Q: The target is a YbhB/YbcL family Raf kinase inhibitor-like protein from the Parcubacteria group: MPSQYTCDGENISPPLEISGAPEETESFALIVDDPDAPGGVWDHWLAWNIPEDTAVIEEGVAPPGKAGTNSFGKTSYGGPCPPSGTHRYFFKLYALDSKLDIHSESPKNVLEGAMKGHILEQAKLVGLYRRSN

The starting antibody Fv, with heavy (HC) and light (LC) chains each numbered sequentially, is: VH: DVQLQESGPSLVKPSQTLSLTCSVTGDLLSNFNISWIRKFPGNRLEYMGYVINGEYTYYNPSLKSRISITRDTSKNQYYLDLNSVTTEDTATYYCANMQYGYWGQGTLVTVSA VL: DIVLTQSPATLSVTPGNSVSLSCRASQSISDDLHWYQQKSHESPRLLIKYAYKSVSGIPSRFRGRGRGTRFRLSINSVETEDFGMYFCQQTNTFPFTFGGGTKLEIK

A model of the two together, with the target as the first chain:
């Protein structure tokens, strides 16, 4: 991943393009996490109720809809900042058959629980990042 | 189809704990979230709180530390405890699944000395 | 907390006429607004989700509209079974809140 999307740069969200969603899609959800963190999975970005007609989430712009509390304690994007080694950052996008009735600032496990039974399709991208020591 | 049923005492004395049970029957979804809502005399509705995955609870700040919502998955039951009640807690209490619009019949609880 | 103000408090109508009920939010709630009907001695019944979306089993005479802070529920050609209380509810911000209700009664 370019450093501008990490703690070593501007720490802003990367742009995302959404295409190929099923016709039944009523909303999208986005989960960005790092399974390689020393204490377990570290959540970087959580969003849901993203409108079904969304084609682009622009660089440094919050997705429309609701935002969840990541492992940094924030609702905004938190960029890669691995303490050592190269970590994998999974950008997981879900097409859902409904909007979700959970409140803003909900953590990932609540979001995942609410998505069960509503996922039409999912896609993921993997970014790699290692800090220069 | 899913059915929800509230049960518990209809009369509770001030300063005691109000305890209610929501029993869920029918085709249970793998992720079933339960809300507690109450309707006061005069038709005012208040959302009390909800539980997600039986683990994560969110309470209306107006109820502060008086409220507890818990689950027994082996019995498909959800519990509401409201501590230190006053006559202002007199209301009809509902359990509901808001995602699918399922509501119990409601149970009237009167708080009176 | 987000306050939902419903108006009018009571609406008298002759069956066959159409009505429109108002719900106003104290801040923007996007389309996170839902409508319920509650008849005497019954549980609330979900009519409209997310301002516009119809609910299975609900007659098409019920229609919702609005976004942001102003929302309306329309009932075209009111039937005798439609009399009762109507509540709006928001799920944008916790705690979720309800409006004070509109009573729909026979004129």
């Amino acid at each position: 991943m370019p450093s501008q999307y990490t703690c070593d740069g501007e720490n802003i969200s990367p742009p995302l393009e959404i295409s190929g969603a099923p016709e039944e899609t009523e909303s999208f959800a986005l989960i960005v996490d790092d399974p390689d963190a020393p204490g377990g999975v570290w959540d970087h970005w959580l969003a849901w109720n993203i409108p079904e007609d969304t084609a682009v989430i622009e660089e440094g712009v919050a997705p429309p809809g609701k935002a969840g509390t990541n492992s940094f304690g924030k609702t905004s994007y938190g960029g890669p900042c691995p303490p050592s080694g190269t970590h994998r950052y999974f950008f997981k996008l879900y097409a859902l058959d409904s909007k979700l009735d959970i409140h803003s600032e909900s953590p990932k496990n609540v979001l995942e629980g609410a998505m069960k039974g509503h996922i039409l399709e999912q896609a993921k991208l993997v970014g790699l990042y290692r800090r220069s020591n | 189809d899913v059915q929800l049923q509230e049960s518990g005492p209809s009369l509770v004395k001030p300063s005691q704990t109000l305890s209610l049970t929501c029993s869920v029957t029918g085709d249970l979804l793998s992720n079933f979230n339960i809300s507690w809502i109450r309707k006061f005399p005069g038709n005012r509705l208040e959302y009390m709180g909800y539980v997600i995955n039986g683990e994560y609870t969110y309470y209306n700040p107006s109820l502060k530390s008086r409220i507890s919502i818990t689950r027994d998955t082996s019995k498909n039951q959800y519990y509401l405890d409201l501590n230190s009640v006053t006559t202002e807690d007199t209301a009809t209490y509902y359990c509901a699944n808001m995602q699918y619009g399922y509501w119990g019949q409601g149970t009237l609880v009167t708080v009176s000395a | 907390d987000i306050v939902l103000t419903q108006s009018p408090a009571t609406l008298s109508v002759t069956p066959g006429n159409s009505v429109s009920l108002s719900c106003r939010a104290s801040q923007s709630i996007s389309d996170d607004l839902h409508w319920y009907q509650q008849k005497s001695h019954e549980s609330p019944r979900l009519l409209i989700k997310y301002a516009y979306k119809s609910v299975s089993g609900i007659p098409s005479r019920f229609r919702g509209r609005g976004r942001g802070t102003r929302f309306r529920l329309s009932i075209n050609s009111v039937e005798t079974e439609d009399f009762g209380m109507y509540f709006c509810q928001q799920t944008n911000t916790f705690p979720f809140t309800f409006g004070g209700g509109t009573k729909l009664e026979i004129k």

All structures and binding effects here are computed, not measured. What does LC F96K do?

A: It is expected to enhance affinity greatly, and this mutant becomes the current lead. The starting Fv, with phenylalanine at this CDR-L3 position, has no reliable placement on the target. LC Lys96 forms a salt bridge with target Asp101, a charge pairing that plausibly anchors the complex.

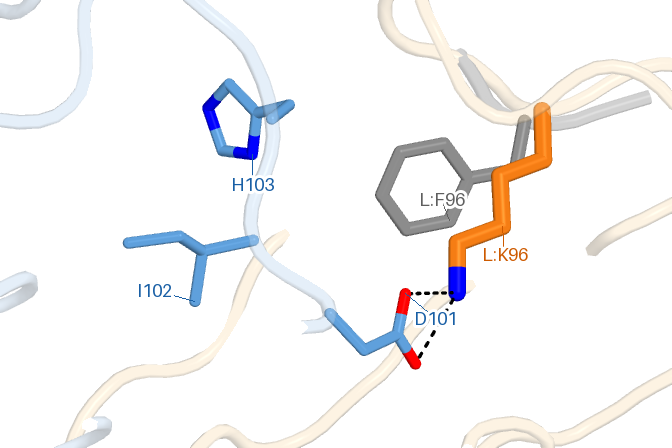
LC F96K beside target Asp101, Ile102 and His103, with the old side chain gray, the new one orange and target residues blue. Throughout, dashed lines are the polar contacts of just the one model drawn; only those that persist from model to model count as bonds in the text.

Q: What about HC I52M, in CDR-H2?

A: Predicted affinity is about the same, so the current lead stays. HC Ile52 rests against target Ile102 and Ala114, while methionine meets Val110 and Ala114. Elsewhere, LC Asp32 gains a salt bridge to target Lys99, but HC Asn53 loses target Gly113. Such exchanges seem to cancel out.

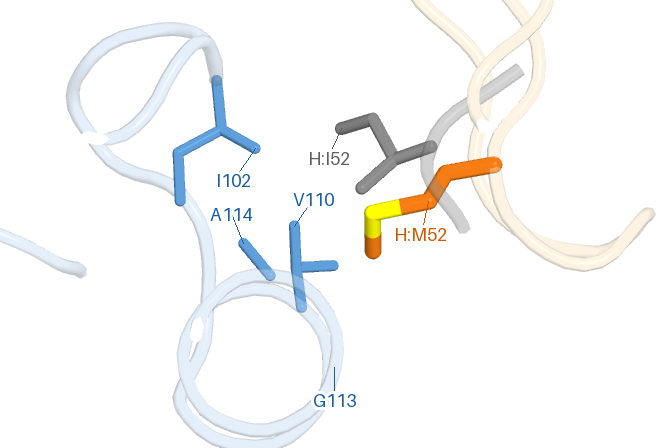
HC I52M with target Ile102, Val110, Gly113 and Ala114.

Q: How do HC Y56Q and Y100H fare with LC Y50F and T91V?

A: This mutant underperforms badly in silico and is dropped. In the current lead, HC Tyr56 lies against target Asn109 and Val110, HC Tyr100 grazes target His118, LC Tyr50 leans on target Lys99, and LC Thr91 makes a backbone hydrogen bond to target Lys66. The mutant cannot be placed reliably, and no single replacement can be blamed.

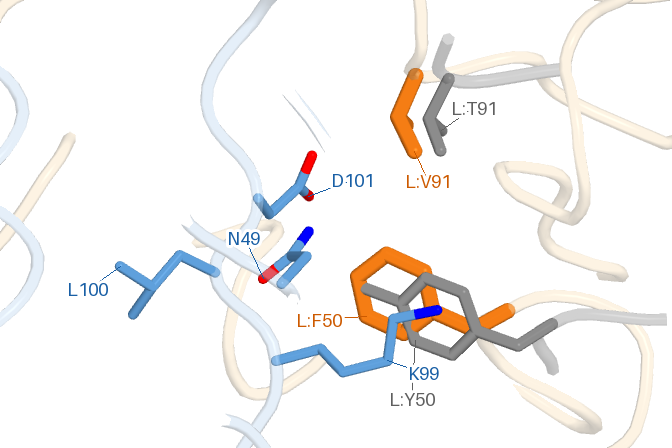
LC Y50F and T91V near target Lys99, Leu100 and Asp101.

Q: And HC N31D, Y50D and Y56S with LC Y50L?

A: The set is expected to reduce affinity and is not kept. HC Asp31 loses the asparagine's hydrogen bond and packing with target Lys116. HC Asp50 still hydrogen-bonds to target His103 but lacks the tyrosine's packing and backbone bond. HC Ser56 only brushes target Val110, while LC Leu50 keeps contact with target Lys99. Lost aromatic surface may contribute.

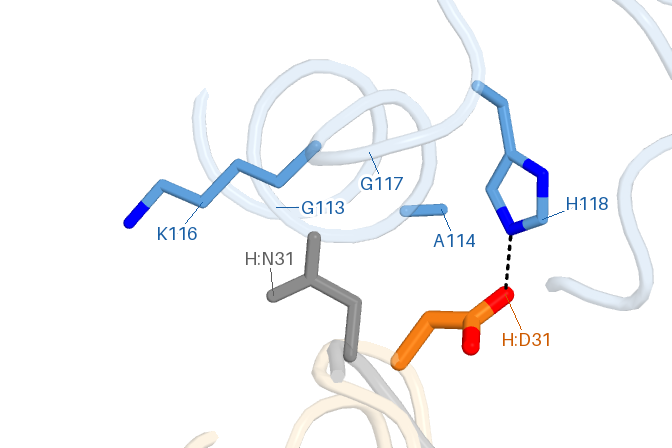
HC N31D near target Gly113, Ala114, Lys116 and His118.

Q: What happens with HC N33R and Y58L?

A: Predicted affinity falls sharply, so the current lead stands. HC Asn33 hydrogen-bonds to the backbone of target Asp101, and HC Tyr58 covers target His103 and Val110. With both replaced, no dependable complex emerges. Arginine may be too bulky, or leucine too short to stand in for the ring.

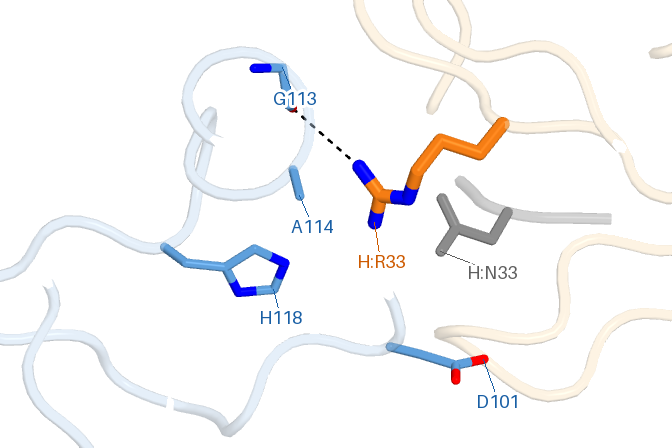
HC N33R with target Asp101, Gly113, Ala114 and His118.

Q: How about HC N53T with LC D31E?

A: The pair underperforms in silico and is set aside. HC Thr53 still touches target Gly113 but loses the asparagine's hydrogen bond to its backbone. In CDR-L1, LC Asp31 forms a salt bridge with target Lys99, whereas glutamate finds no stable partner. Keeping a charge does not guarantee keeping its contact.

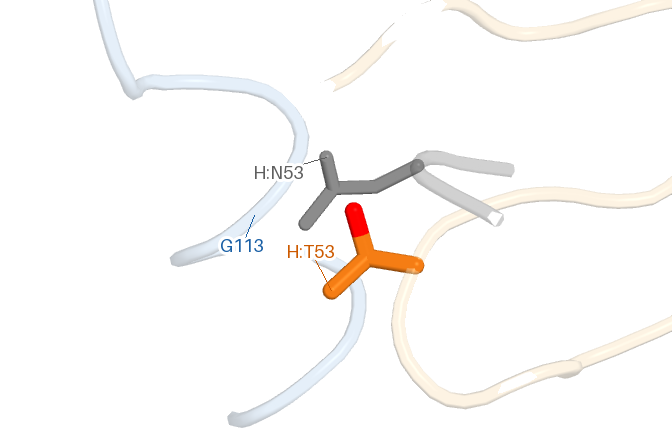
HC N53T beside target Gly113, with the old binder laid onto the new pose.

Q: What if HC Y56Q and Y100H come without the LC replacements?

A: They are expected to reduce affinity greatly, and neither is adopted. The binding mode again becomes uncertain, so these two suffice to unsettle it. Losing the HC Tyr56 ring from target Asn109 and Val110 seems the likelier cause, since HC Tyr100 hardly reaches target His118, but neither is tested alone.

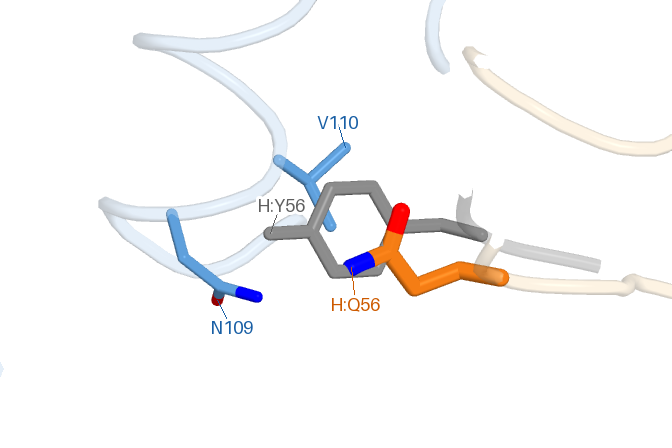
HC Y56Q with target Asn109 and Val110.

Q: And HC I52M together with LC Y50K?

A: This mutant underperforms the current lead in silico and is discarded. HC Met52 contacts target Val110, Gly113 and Ala114. In CDR-L2, LC Lys50 stays against target Lys99 and adds a salt bridge to target Glu26. Since HC I52M alone is neutral, the lysine is the likely liability, perhaps because it puts two positive charges close together.

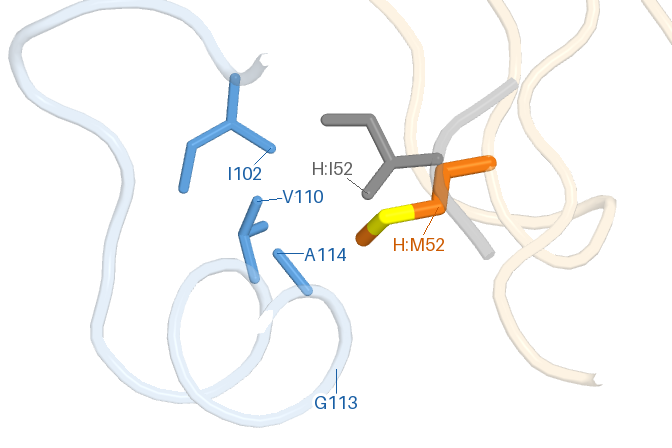
HC I52M among target Ile102, Val110, Gly113 and Ala114.

Q: What comes of HC N31L, Y50F and Y58R with LC Y50K?

A: A large loss of affinity is predicted, and none is carried forward. HC Leu31 cannot make the asparagine's side-chain hydrogen bonds, and HC Phe50 lacks the hydroxyl available to target His103. The rings against target His103 and Val110 (HC Tyr58) and target Lys99 (LC Tyr50) give way to positive charges. Without a trustworthy pose, the cause stays unresolved.

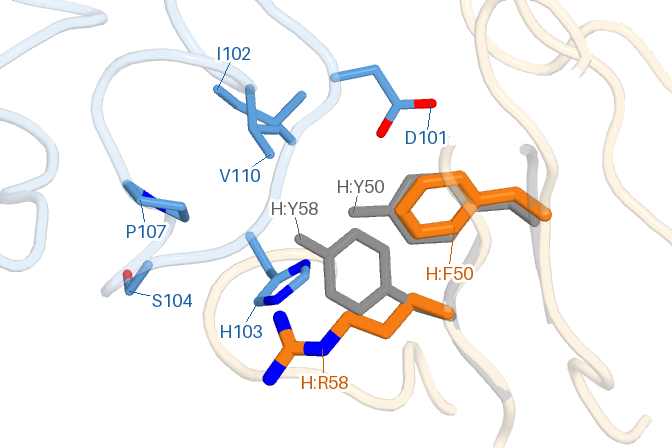
HC Y58R and Y50F near target His103, Pro107 and Val110, with the mutant laid onto the earlier design's pose.

Q: How does LC D31Q with N92H compare?

A: It underperforms by a wide margin in silico, leaving the current lead in place. Neutral glutamine cannot reproduce the salt bridge from LC Asp31 to target Lys99, and histidine might disturb the backbone hydrogen bond between LC Asn92 and target Ser104. Both are inferences, as the mutant has no settled position on the target.

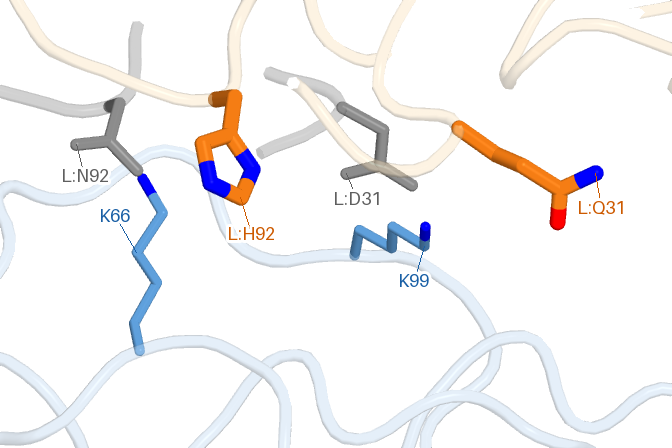
LC N92H and D31Q with target Lys66 and Lys99.

Q: What about HC F32K, I52M, G54E and E55D?

A: Together they are expected to enhance affinity, and the mutant becomes the current lead. The pose shifts. HC Met52 adds target Val110 to the isoleucine's partners, Ile102 and Ala114, and HC Glu54 hydrogen-bonds to target Asn109 where glycine had no lasting contact. HC Asp55 loses a faint touch on target Lys116, and HC position 32 has no steady partner before or after. HC I52M is neutral alone, so the gain apparently needs at least one companion.

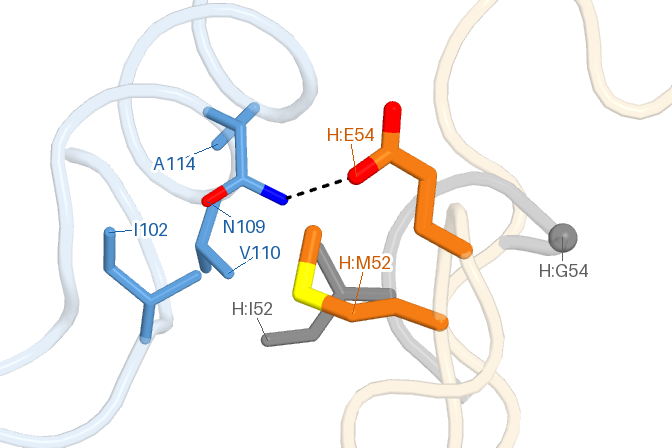
HC I52M and G54E with target Ile102, Asn109, Val110 and Ala114.

Q: And LC D32P with F94Y?

A: Affinity is expected to drop steeply, so both are rejected. In the current lead, LC Asp32 pairs with target Lys99, and LC Phe94 sits against target Ile102 and His103. Proline removes the charge and may distort CDR-L1, while tyrosine's hydroxyl may fit poorly. Either could explain why no convincing complex forms.

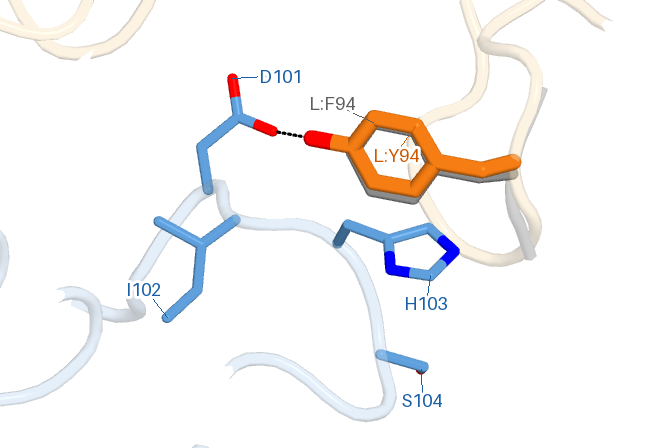
LC F94Y near target Asp101, Ile102, His103 and Ser104.

Q: Does LC T93D matter?

A: It performs about equally in silico and is not retained. Neither threonine nor aspartate holds a contact with the target from this CDR-L3 position, which fits the lack of change.

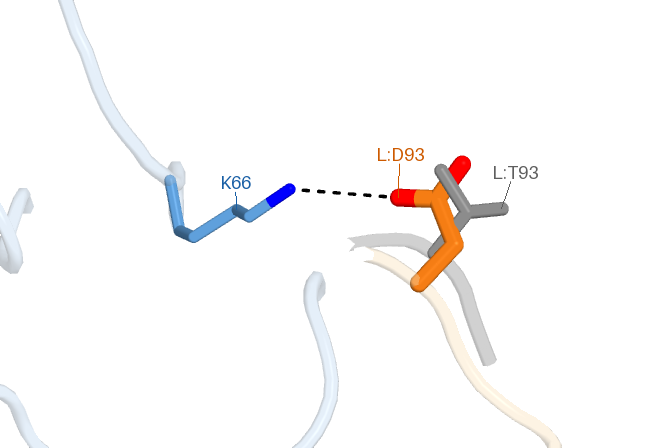
LC T93D with target Lys66.

Q: What do HC L28S and N33P do in CDR-H1?

A: This mutant outperforms in silico and takes over as the current lead. HC position 28 makes no stable target contact either way. HC Pro33 gives up the hydrogen bond to target Asp101 and only skims it and Ile102. However, HC Asn31 now packs against target Gly113 and Lys116, and HC Lys32 bonds to the Gly113 backbone, while HC Ser30 and Gln99 lose contacts. Proline may reshape the loop, though HC Ser28 could also contribute.

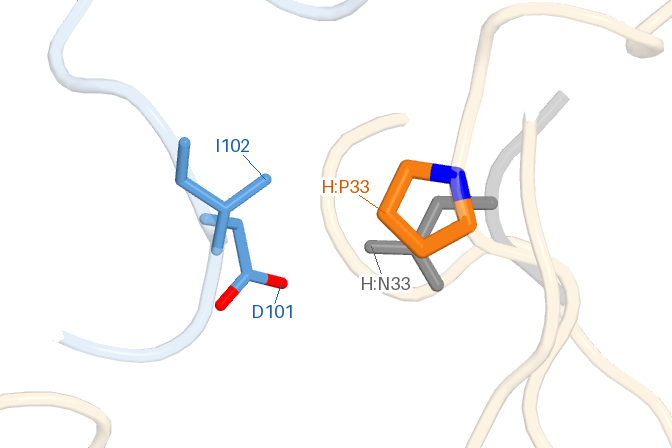
HC N33P beside target Asp101 and Ile102.

Q: And HC N53V with LC T91S?

A: The pair is expected to enhance affinity, and both join the current lead. HC Val53 trades the asparagine's hydrogen bond to the target Asn109 backbone for nonpolar contact with target Val110. LC position 91 grazes target Asp101 with either side chain. The hydrophobic match is a plausible explanation, but it is not isolated.

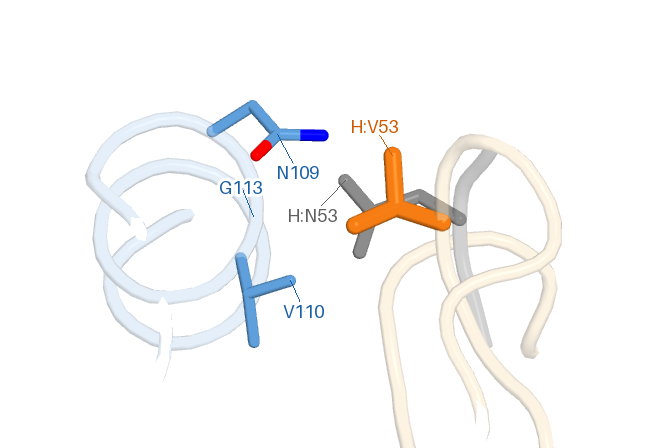
HC N53V with target Asn109, Val110 and Gly113.

Q: Which design is best overall?

A: The current lead, which far outperforms the start in silico. It carries HC L28S, F32K, N33P, I52M, N53V, G54E and E55D, plus LC T91S and F96K: VH: DVQLQESGPSLVKPSQTLSLTCSVTGDSLSNKPISWIRKFPGNRLEYMGYVMVEDYTYYNPSLKSRISITRDTSKNQYYLDLNSVTTEDTATYYCANMQYGYWGQGTLVTVSA VL: DIVLTQSPATLSVTPGNSVSLSCRASQSISDDLHWYQQKSHESPRLLIKYAYKSVSGIPSRFRGRGRGTRFRLSINSVETEDFGMYFCQQSNTFPKTFGGGTKLEIK

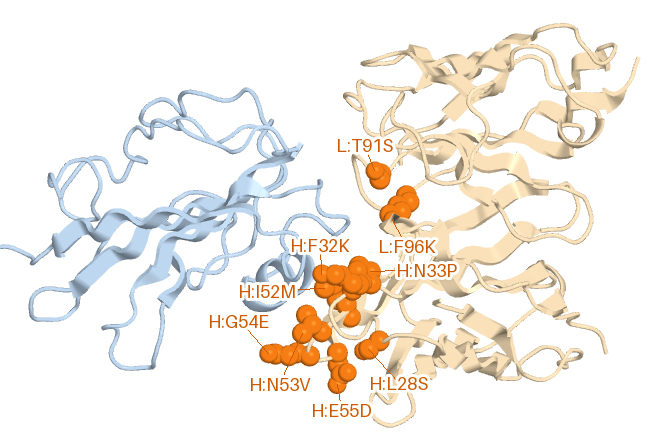
The final complex, with the target pale blue, the binder pale orange and side chains that differ from the start as orange spheres.

Q: What does this target want from a binder?

A: The predictions favor complementary charges on the light chain: LC Lys96 at target Asp101, the only gain traced to one replacement, LC Asp31 and Asp32 at target Lys99, and LC Lys53 at target Glu26.

They also favor aromatic rings, with HC Tyr50, HC Tyr58 and LC Phe94 around target His103, LC Tyr50 on target Lys99, and HC Tyr100 on target His118. At the target helix, HC Met52, Val53 and Tyr56 offer nonpolar surface to Val110, while HC Glu54 hydrogen-bonds to target Asn109 and HC Lys32 to the target backbone at Gly113, Ala114 and Lys116.

They disfavor mutants that replace those rings or the two LC aspartates, even conservatively, although that evidence comes from combined replacements.